Designing a minibinder for a Robertkochia marina phosphatase

The target is a protein-tyrosine-phosphatase from Robertkochia marina.

Target sequence: MQQNILFICTGNYYRSRFAEIMFNHLTNHVDHGVTSFSRGLQLWSGNKGPLSKHTMTYMEQKGIDITEHLRLPLSLSLRDLKEATRVIAMDRKEHFVLMQEKYPEWAERIEYWSFEDDYIKDPALVLPALEKEVVKLVEAIKLPYFQPADK

Starting binder sequence: SPELARIRLTQDEAFALIKALMGDKLDEEDFDRFFGKAANQKTGLIDFETFEHIYNRLVQLAQ

Co-folded model of the target and the binder:
Amino acid sequence: MQQNILFICTGNYYRSRFAEIMFNHLTNHVDHGVTSFSRGLQLWSGNKGPLSKHTMTYMEQKGIDITEHLRLPLSLSLRDLKEATRVIAMDRKEHFVLMQEKYPEWAERIEYWSFEDDYIKDPALVLPALEKEVVKLVEAIKLPYFQPADK
Amino acid sequence: SPELARIRLTQDEAFALIKALMGDKLDEEDFDRFFGKAANQKTGLIDFETFEHIYNRLVQLAQ
């Protein structure tokens, strides 16, 4: 069962990178057919370096080695959308407008979460909730017929 | 209000308003970063709802 999850945010610097890194960390040893990647709808030159300090600090506190994940933000392409088995944008309010503008045939086809950027909501509140959502996604993929057999 | 929803602000206009409200508590680097990532790429403008978000976050950071 092949799963190639595409996470999208605006800059591919903070939220979508968080989701990708967390997803790949949680699935790294489970199934060769399960992976994720991430892209941005509108990259911004004011983002310094490969990853937001918010994402880096959170991952370090979790003991997740970020050195393997250091790369600059990448723009979303039509090829990315066609290659992914699932597409999840981090915040409907923000990303539906951008998807409708740039990829109108896809804007109503993809999944949207509700994780707001740092100019709207404190990352200390957003990132733990985003981690929980990623964990839930990983559990659903690993155990599509999950029944707590002894529970 | 309908009238506020029509407002569009440049970076200089938003800065002037927030500087008037926060004075020396305003961190200008934080303002520039928030405005830069929030602004419409084509117009360089923000709407009033976005202005309120930026202002509220800057107030929170100043505490």

All structures and binding effects described here come from computation, and none has been measured.

Problem 1. With the starting binder as the baseline, does T50→N/R57→S leave binding unchanged?

Solution. No, predicted binding drops sharply, and the baseline stays. Both positions are in the binder's helix 4. T50 only grazes target Y119, whereas R57 hydrogen-bonds to the backbone of target D118 and lies against the target loop from Y119 to D122. The variant cannot be placed reliably on the target. Serine is probably too short to replace arginine here, though the two changes cannot be judged separately.

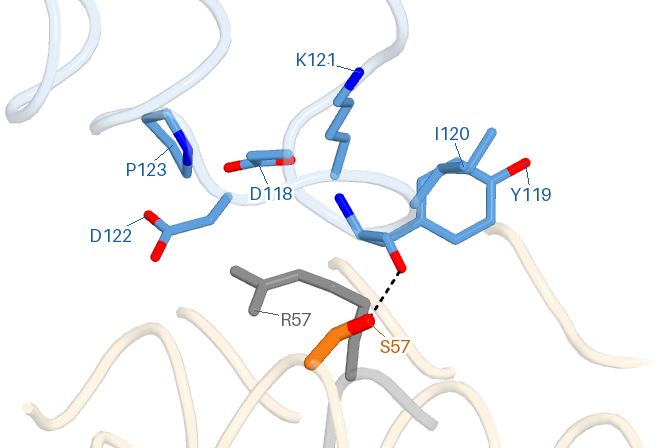
Binder R57→S beside target D118 to P123, with the old side chain in gray, the new one in orange and target residues in blue. These views use one predicted model apiece and draw its polar contacts as dashes; the text follows the consensus of the predictions, so the two can differ.

Problem 2. K42→R/R57→N: keep or toss, binding-wise?

Solution. Toss; modelled binding is much worse. K42, in a binder loop, forms a salt bridge with target E101, and arginine preserves that positive charge. Asparagine at binder position 57 can form hydrogen bonds but lacks arginine's reach and charge. That seems the likelier reason the variant finds no definite position, although K42→R may contribute.

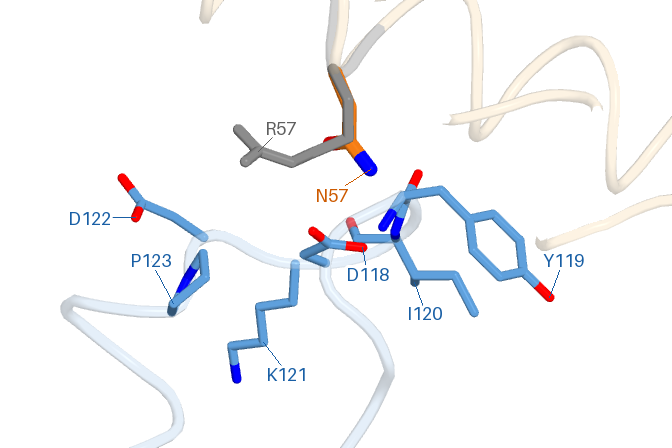
Binder R57→N, with the variant laid onto the earlier design's pose, beside target D118 to P123.

Problem 3. Does A39→N/R57→E strengthen the binder's hold on the target?

Solution. No, the predicted hold gets far weaker, so the variant is dropped. Binder loop residue A39 has no lasting contact to lose. R57→E, however, would put a negative charge near target D118 and D122. Repulsion could explain why no dependable complex emerges, but neither change is tested alone.

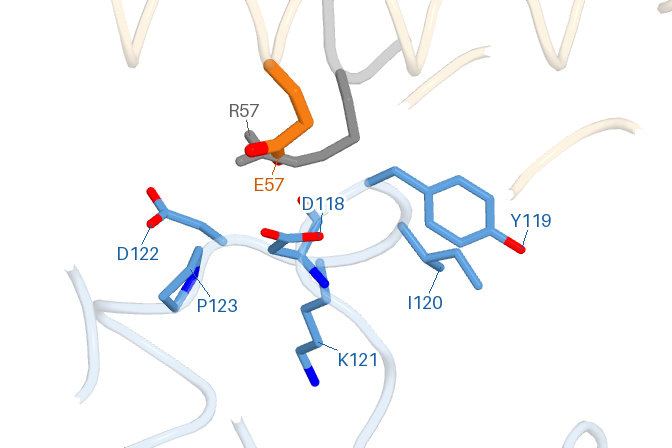
Binder R57→E with target residues D118 to P123.

Problem 4. Does A38→M/I54→R leave binding unchanged?

Solution. No, computed binding falls steeply, and the baseline stands. Binder A38 in helix 3 and I54 in helix 4 both rest against target Y119, giving its ring nonpolar neighbours. Methionine adds bulk, arginine adds bulk and charge, and the variant's placement becomes uncertain. Either change, or both, may spoil the space that holds the tyrosine.

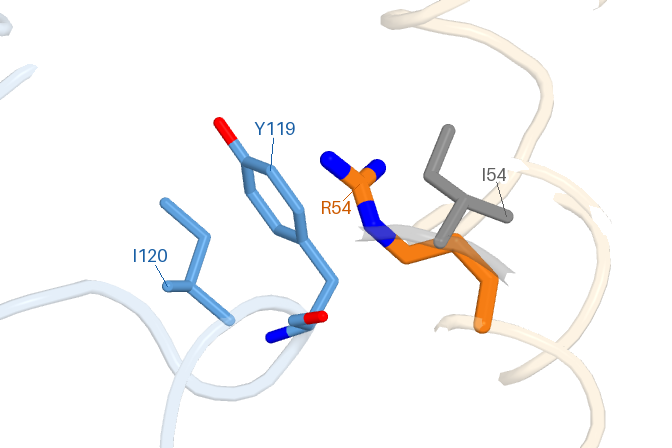
Binder I54→R with target Y119 and I120.

Problem 5. T10→S/D12→A: keep or toss?

Solution. Keep; predicted binding improves, and this variant becomes the baseline. Binder position 10 is in a loop and position 12 is in helix 2. Neither touches the target consistently before or after, so contacts do not explain the gain. Alanine generally suits a helix better than aspartate, which might help the fold, but the credit belongs to the pair.

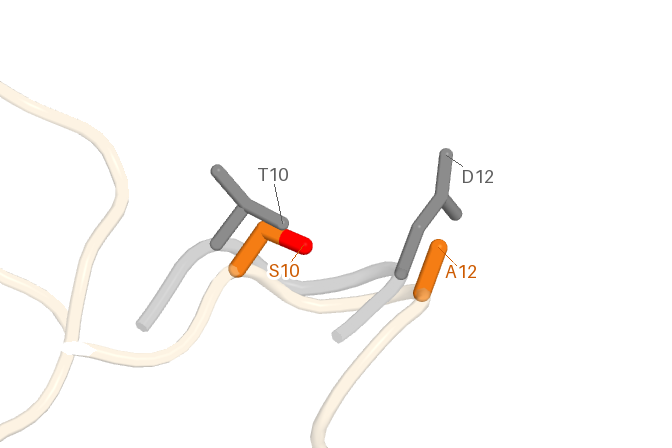
Binder T10→S/D12→A, with no target residue near enough to draw.

Problem 6. Does Q41→E/R57→Q tighten the binder's grip on the target?

Solution. No, the modelled grip is much weaker than the new baseline's, and both changes are discarded. Binder loop residue Q41 sits against target Q42, and glutamate adds a charge at that spot. Glutamine at binder position 57 is neutral and shorter than arginine, so it may fail to span the target loop and reach the D118 backbone. The variant has no convincing placement, and either change could be involved.

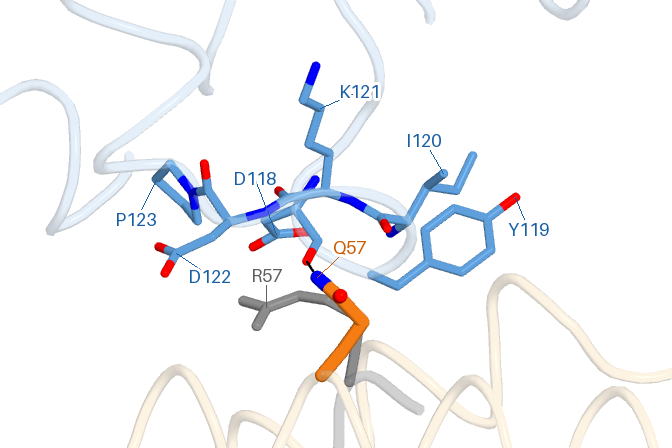
Binder R57→Q next to target D118 to P123.

Problem 7. Does I54→L/R57→Y leave binding as it is?

Solution. No, predicted binding goes down a long way, and the baseline is retained. Leucine resembles the isoleucine that meets target Y119. Tyrosine at binder position 57 is a bigger departure, replacing a flexible, charged chain along the target loop with a rigid ring. With no trustworthy bound structure, the new contacts are unknown, and this pair alone cannot assign the loss.

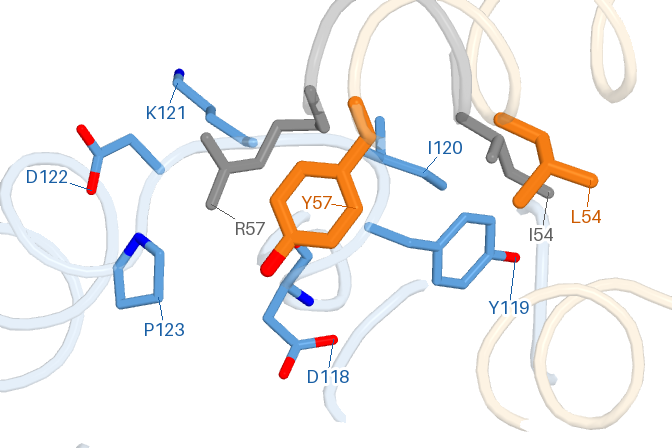
Binder I54→L/R57→Y with target D118 to P123.

Problem 8. I54→L by itself: keep or toss, binding-wise?

Solution. Either; computed binding is about the same, and the baseline keeps I54. Leucine contacts target Y119 as isoleucine does, suggesting that a similarly sized hydrophobic side chain is enough. This also points to R57→Y as the main source of the previous loss.

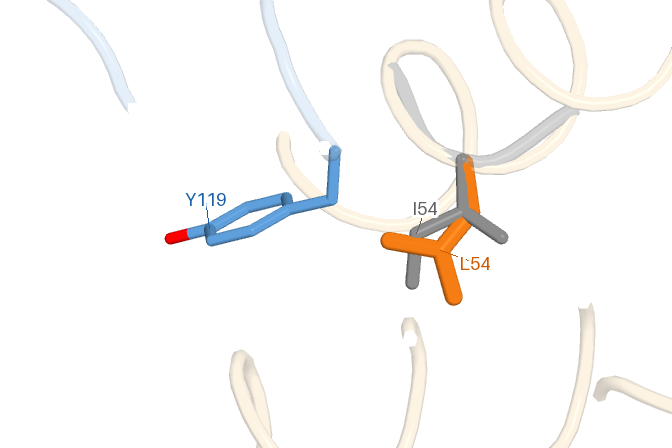
Binder I54→L beside target Y119.

Problem 9. Does R57→H strengthen the binder's hold?

Solution. No, binding is predicted to be far weaker, so R57 stays. This change alone leaves the binder without a reliable position on the target. Histidine is shorter than arginine and mostly uncharged at neutral pH. It probably cannot reproduce both the hydrogen bond to target D118 and the contact along Y119 to D122.

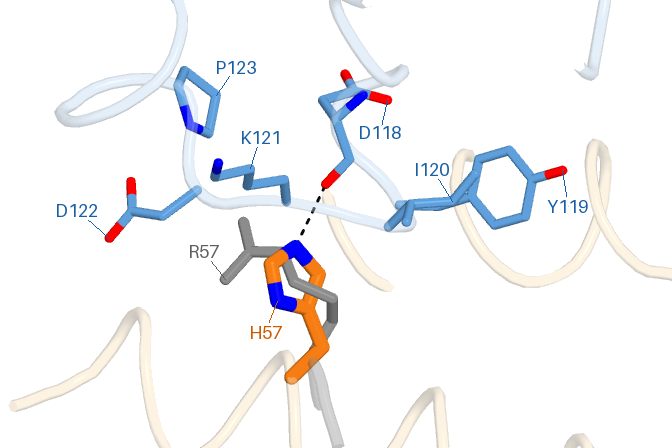
Binder R57→H alongside target D118 to P123.

Problem 10. Does R57→M leave binding unchanged?

Solution. No, modelled binding drops heavily, and the change is rejected. Methionine mimics arginine's long nonpolar stem, yet it gives no well-defined complex. Its side chain has no charge and cannot donate a hydrogen bond to the target D118 backbone. Together with the other replacements, this suggests that the site needs both arginine's length and its charged, hydrogen-bonding tip.

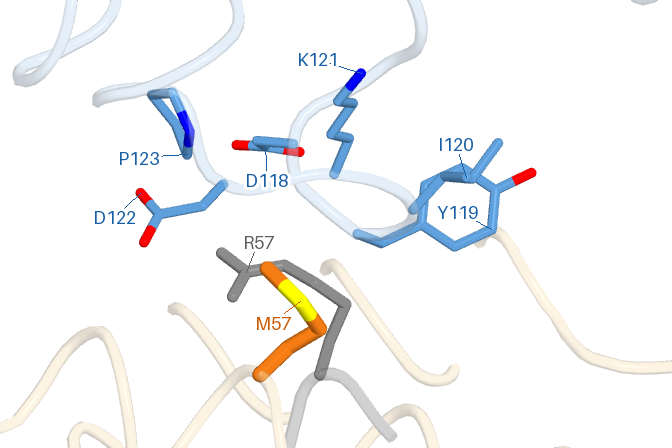
Binder R57→M with target D118 to P123.

Problem 11. R33→L/K37→L: keep or toss?

Solution. Toss; expected binding is far worse. In the binder's helix 3, R33 forms a salt bridge with target D118, and K37 pairs with target D117 and D118. Both also lean on target W44, and K37 touches target Y119. Leucines offer nonpolar surface but cannot pair with aspartates, and the variant has no settled placement. Lost salt bridges are a plausible cause, though each position's share is unknown.

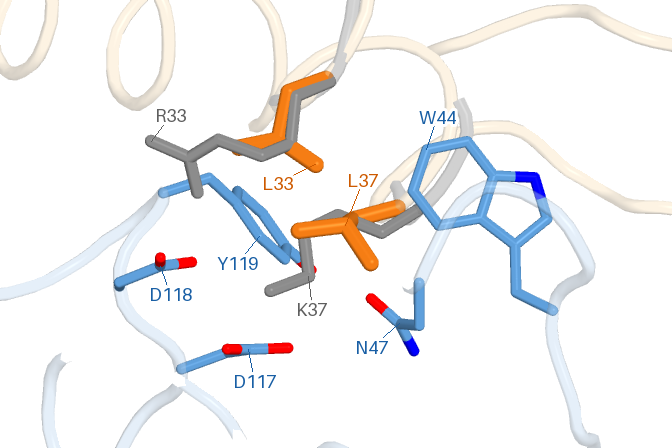
Binder R33→L/K37→L, laid onto the earlier design's pose, with target W44, N47, D117, D118 and Y119.

Problem 12. Does E49→L make the binder hold on more firmly?

Solution. No, predicted binding stays roughly where it is, and the baseline keeps E49. This glutamate in the binder's helix 4 forms a salt bridge with target K93, while leucine makes no persistent contact. The bridge appears dispensable, perhaps because ion pairs exposed to water often contribute little.

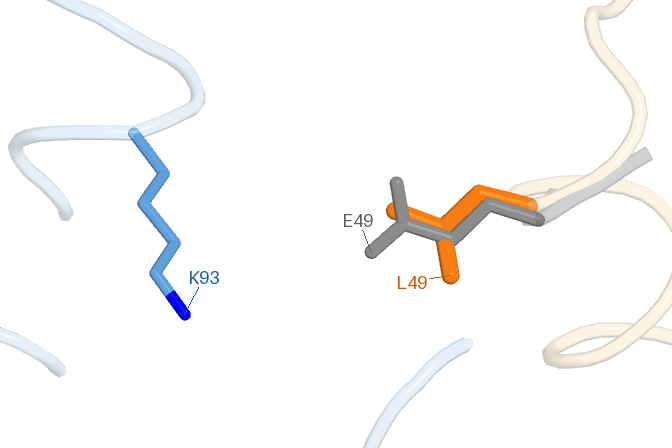
Binder E49→L near target K93.

Problem 13. Does E52→G leave binding unchanged?

Solution. No, computed binding goes up, and E52→G joins T10→S/D12→A in the baseline. Position 52 is in the binder's helix 4, and neither residue there holds a contact with the target, so the interface offers no direct explanation. Removing a negative charge might ease the approach to an acidic target loop, but that is speculation, and glycine usually makes helices less stable.

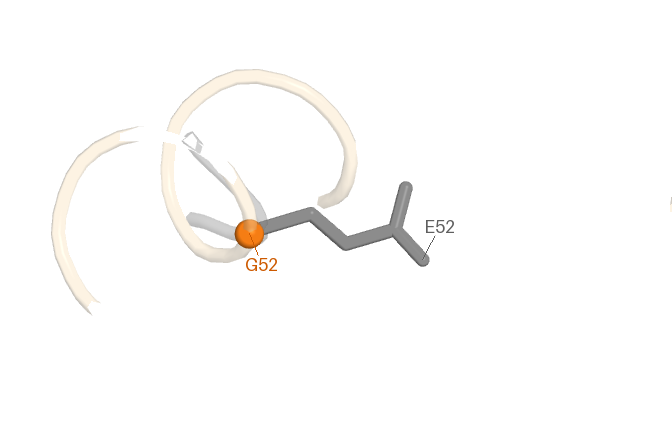
Binder E52→G, with no target residue close enough to show.

Problem 14. D32→I: keep or toss, binding-wise?

Solution. Either; modelled binding is essentially unaffected, and D32 remains. At this position in the binder's helix 3, aspartate and isoleucine both merely brush target W44, so the added hydrophobic surface seems to find little use. Removing a negative charge evidently does not help everywhere.

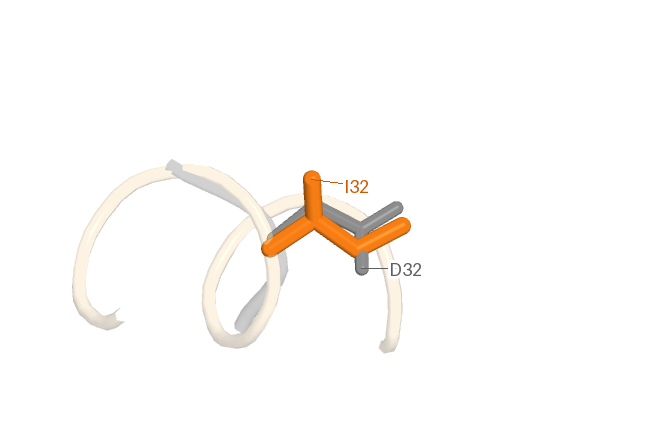
Binder D32→I, with no target residue within drawing range.

Problem 15. Does H53→Y strengthen the binder's hold on the target?

Solution. No, the predicted hold is about the same, and H53 stays. From the binder's helix 4, either ring lies against target Y119 and I120. The larger tyrosine gains no new partner, which may be why it brings no clear benefit.

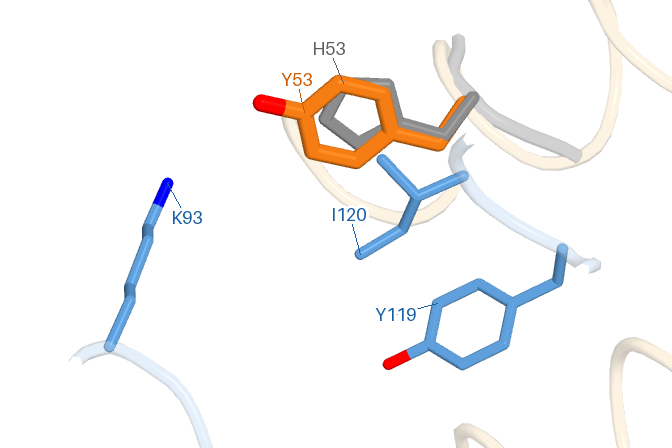
Binder H53→Y with target K93, Y119 and I120.

Problem 16. Does F34→Y leave binding unchanged?

Solution. Yes, computed binding is more or less unchanged, and the baseline keeps F34. Both aromatic side chains reach from the binder's helix 3 to target D118 and Y119. The ring appears to supply the contact, with the added hydroxyl simply tolerated.

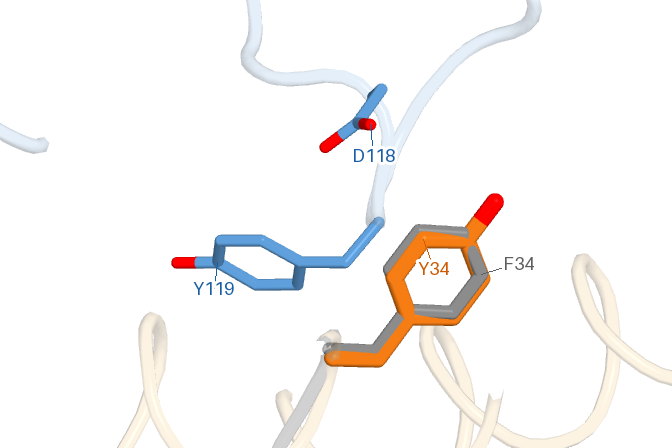
Binder F34→Y beside target D118 and Y119.

The best design overall carries T10→S/D12→A/E52→G and is predicted to bind better than the starting binder.

Final binder sequence: SPELARIRLSQAEAFALIKALMGDKLDEEDFDRFFGKAANQKTGLIDFETFGHIYNRLVQLAQ

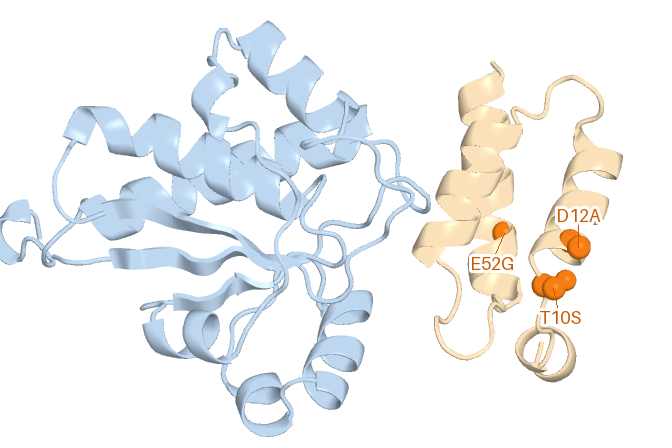
The whole final complex, with the target in pale blue, the binder in pale orange and the side chains that differ from the start as orange spheres.

The predictions favor a binder built around the target loop from D117 to D122, especially Y119. Their clearest preference is arginine at binder position 57, which runs along that loop and hydrogen-bonds to the D118 backbone. Histidine and methionine each cause a large predicted loss alone, and so does every pair that replaces this arginine. Long, positive side chains are also favored at binder positions 33 and 37, judged as a pair, where they meet target W44 and the acidic D117 and D118.

Around target Y119, the modelled interface uses binder F34, A38, T50, H53 and I54. It accepts phenylalanine or tyrosine at 34, histidine or tyrosine at 53, and isoleucine or leucine at 54. Keeping 38 small and 54 hydrophobic is the cautious choice. Elsewhere, binder Q41 touches target Q42, and binder E49 makes an apparently optional salt bridge with target K93.

The predictions therefore argue against replacing binder R57, removing the charges of R33 and K37 together, or crowding target Y119 with bulk and charge from binder positions 38 and 54. They favor preserving that core and exploring positions outside the direct interface, where all the changes carried forward lie.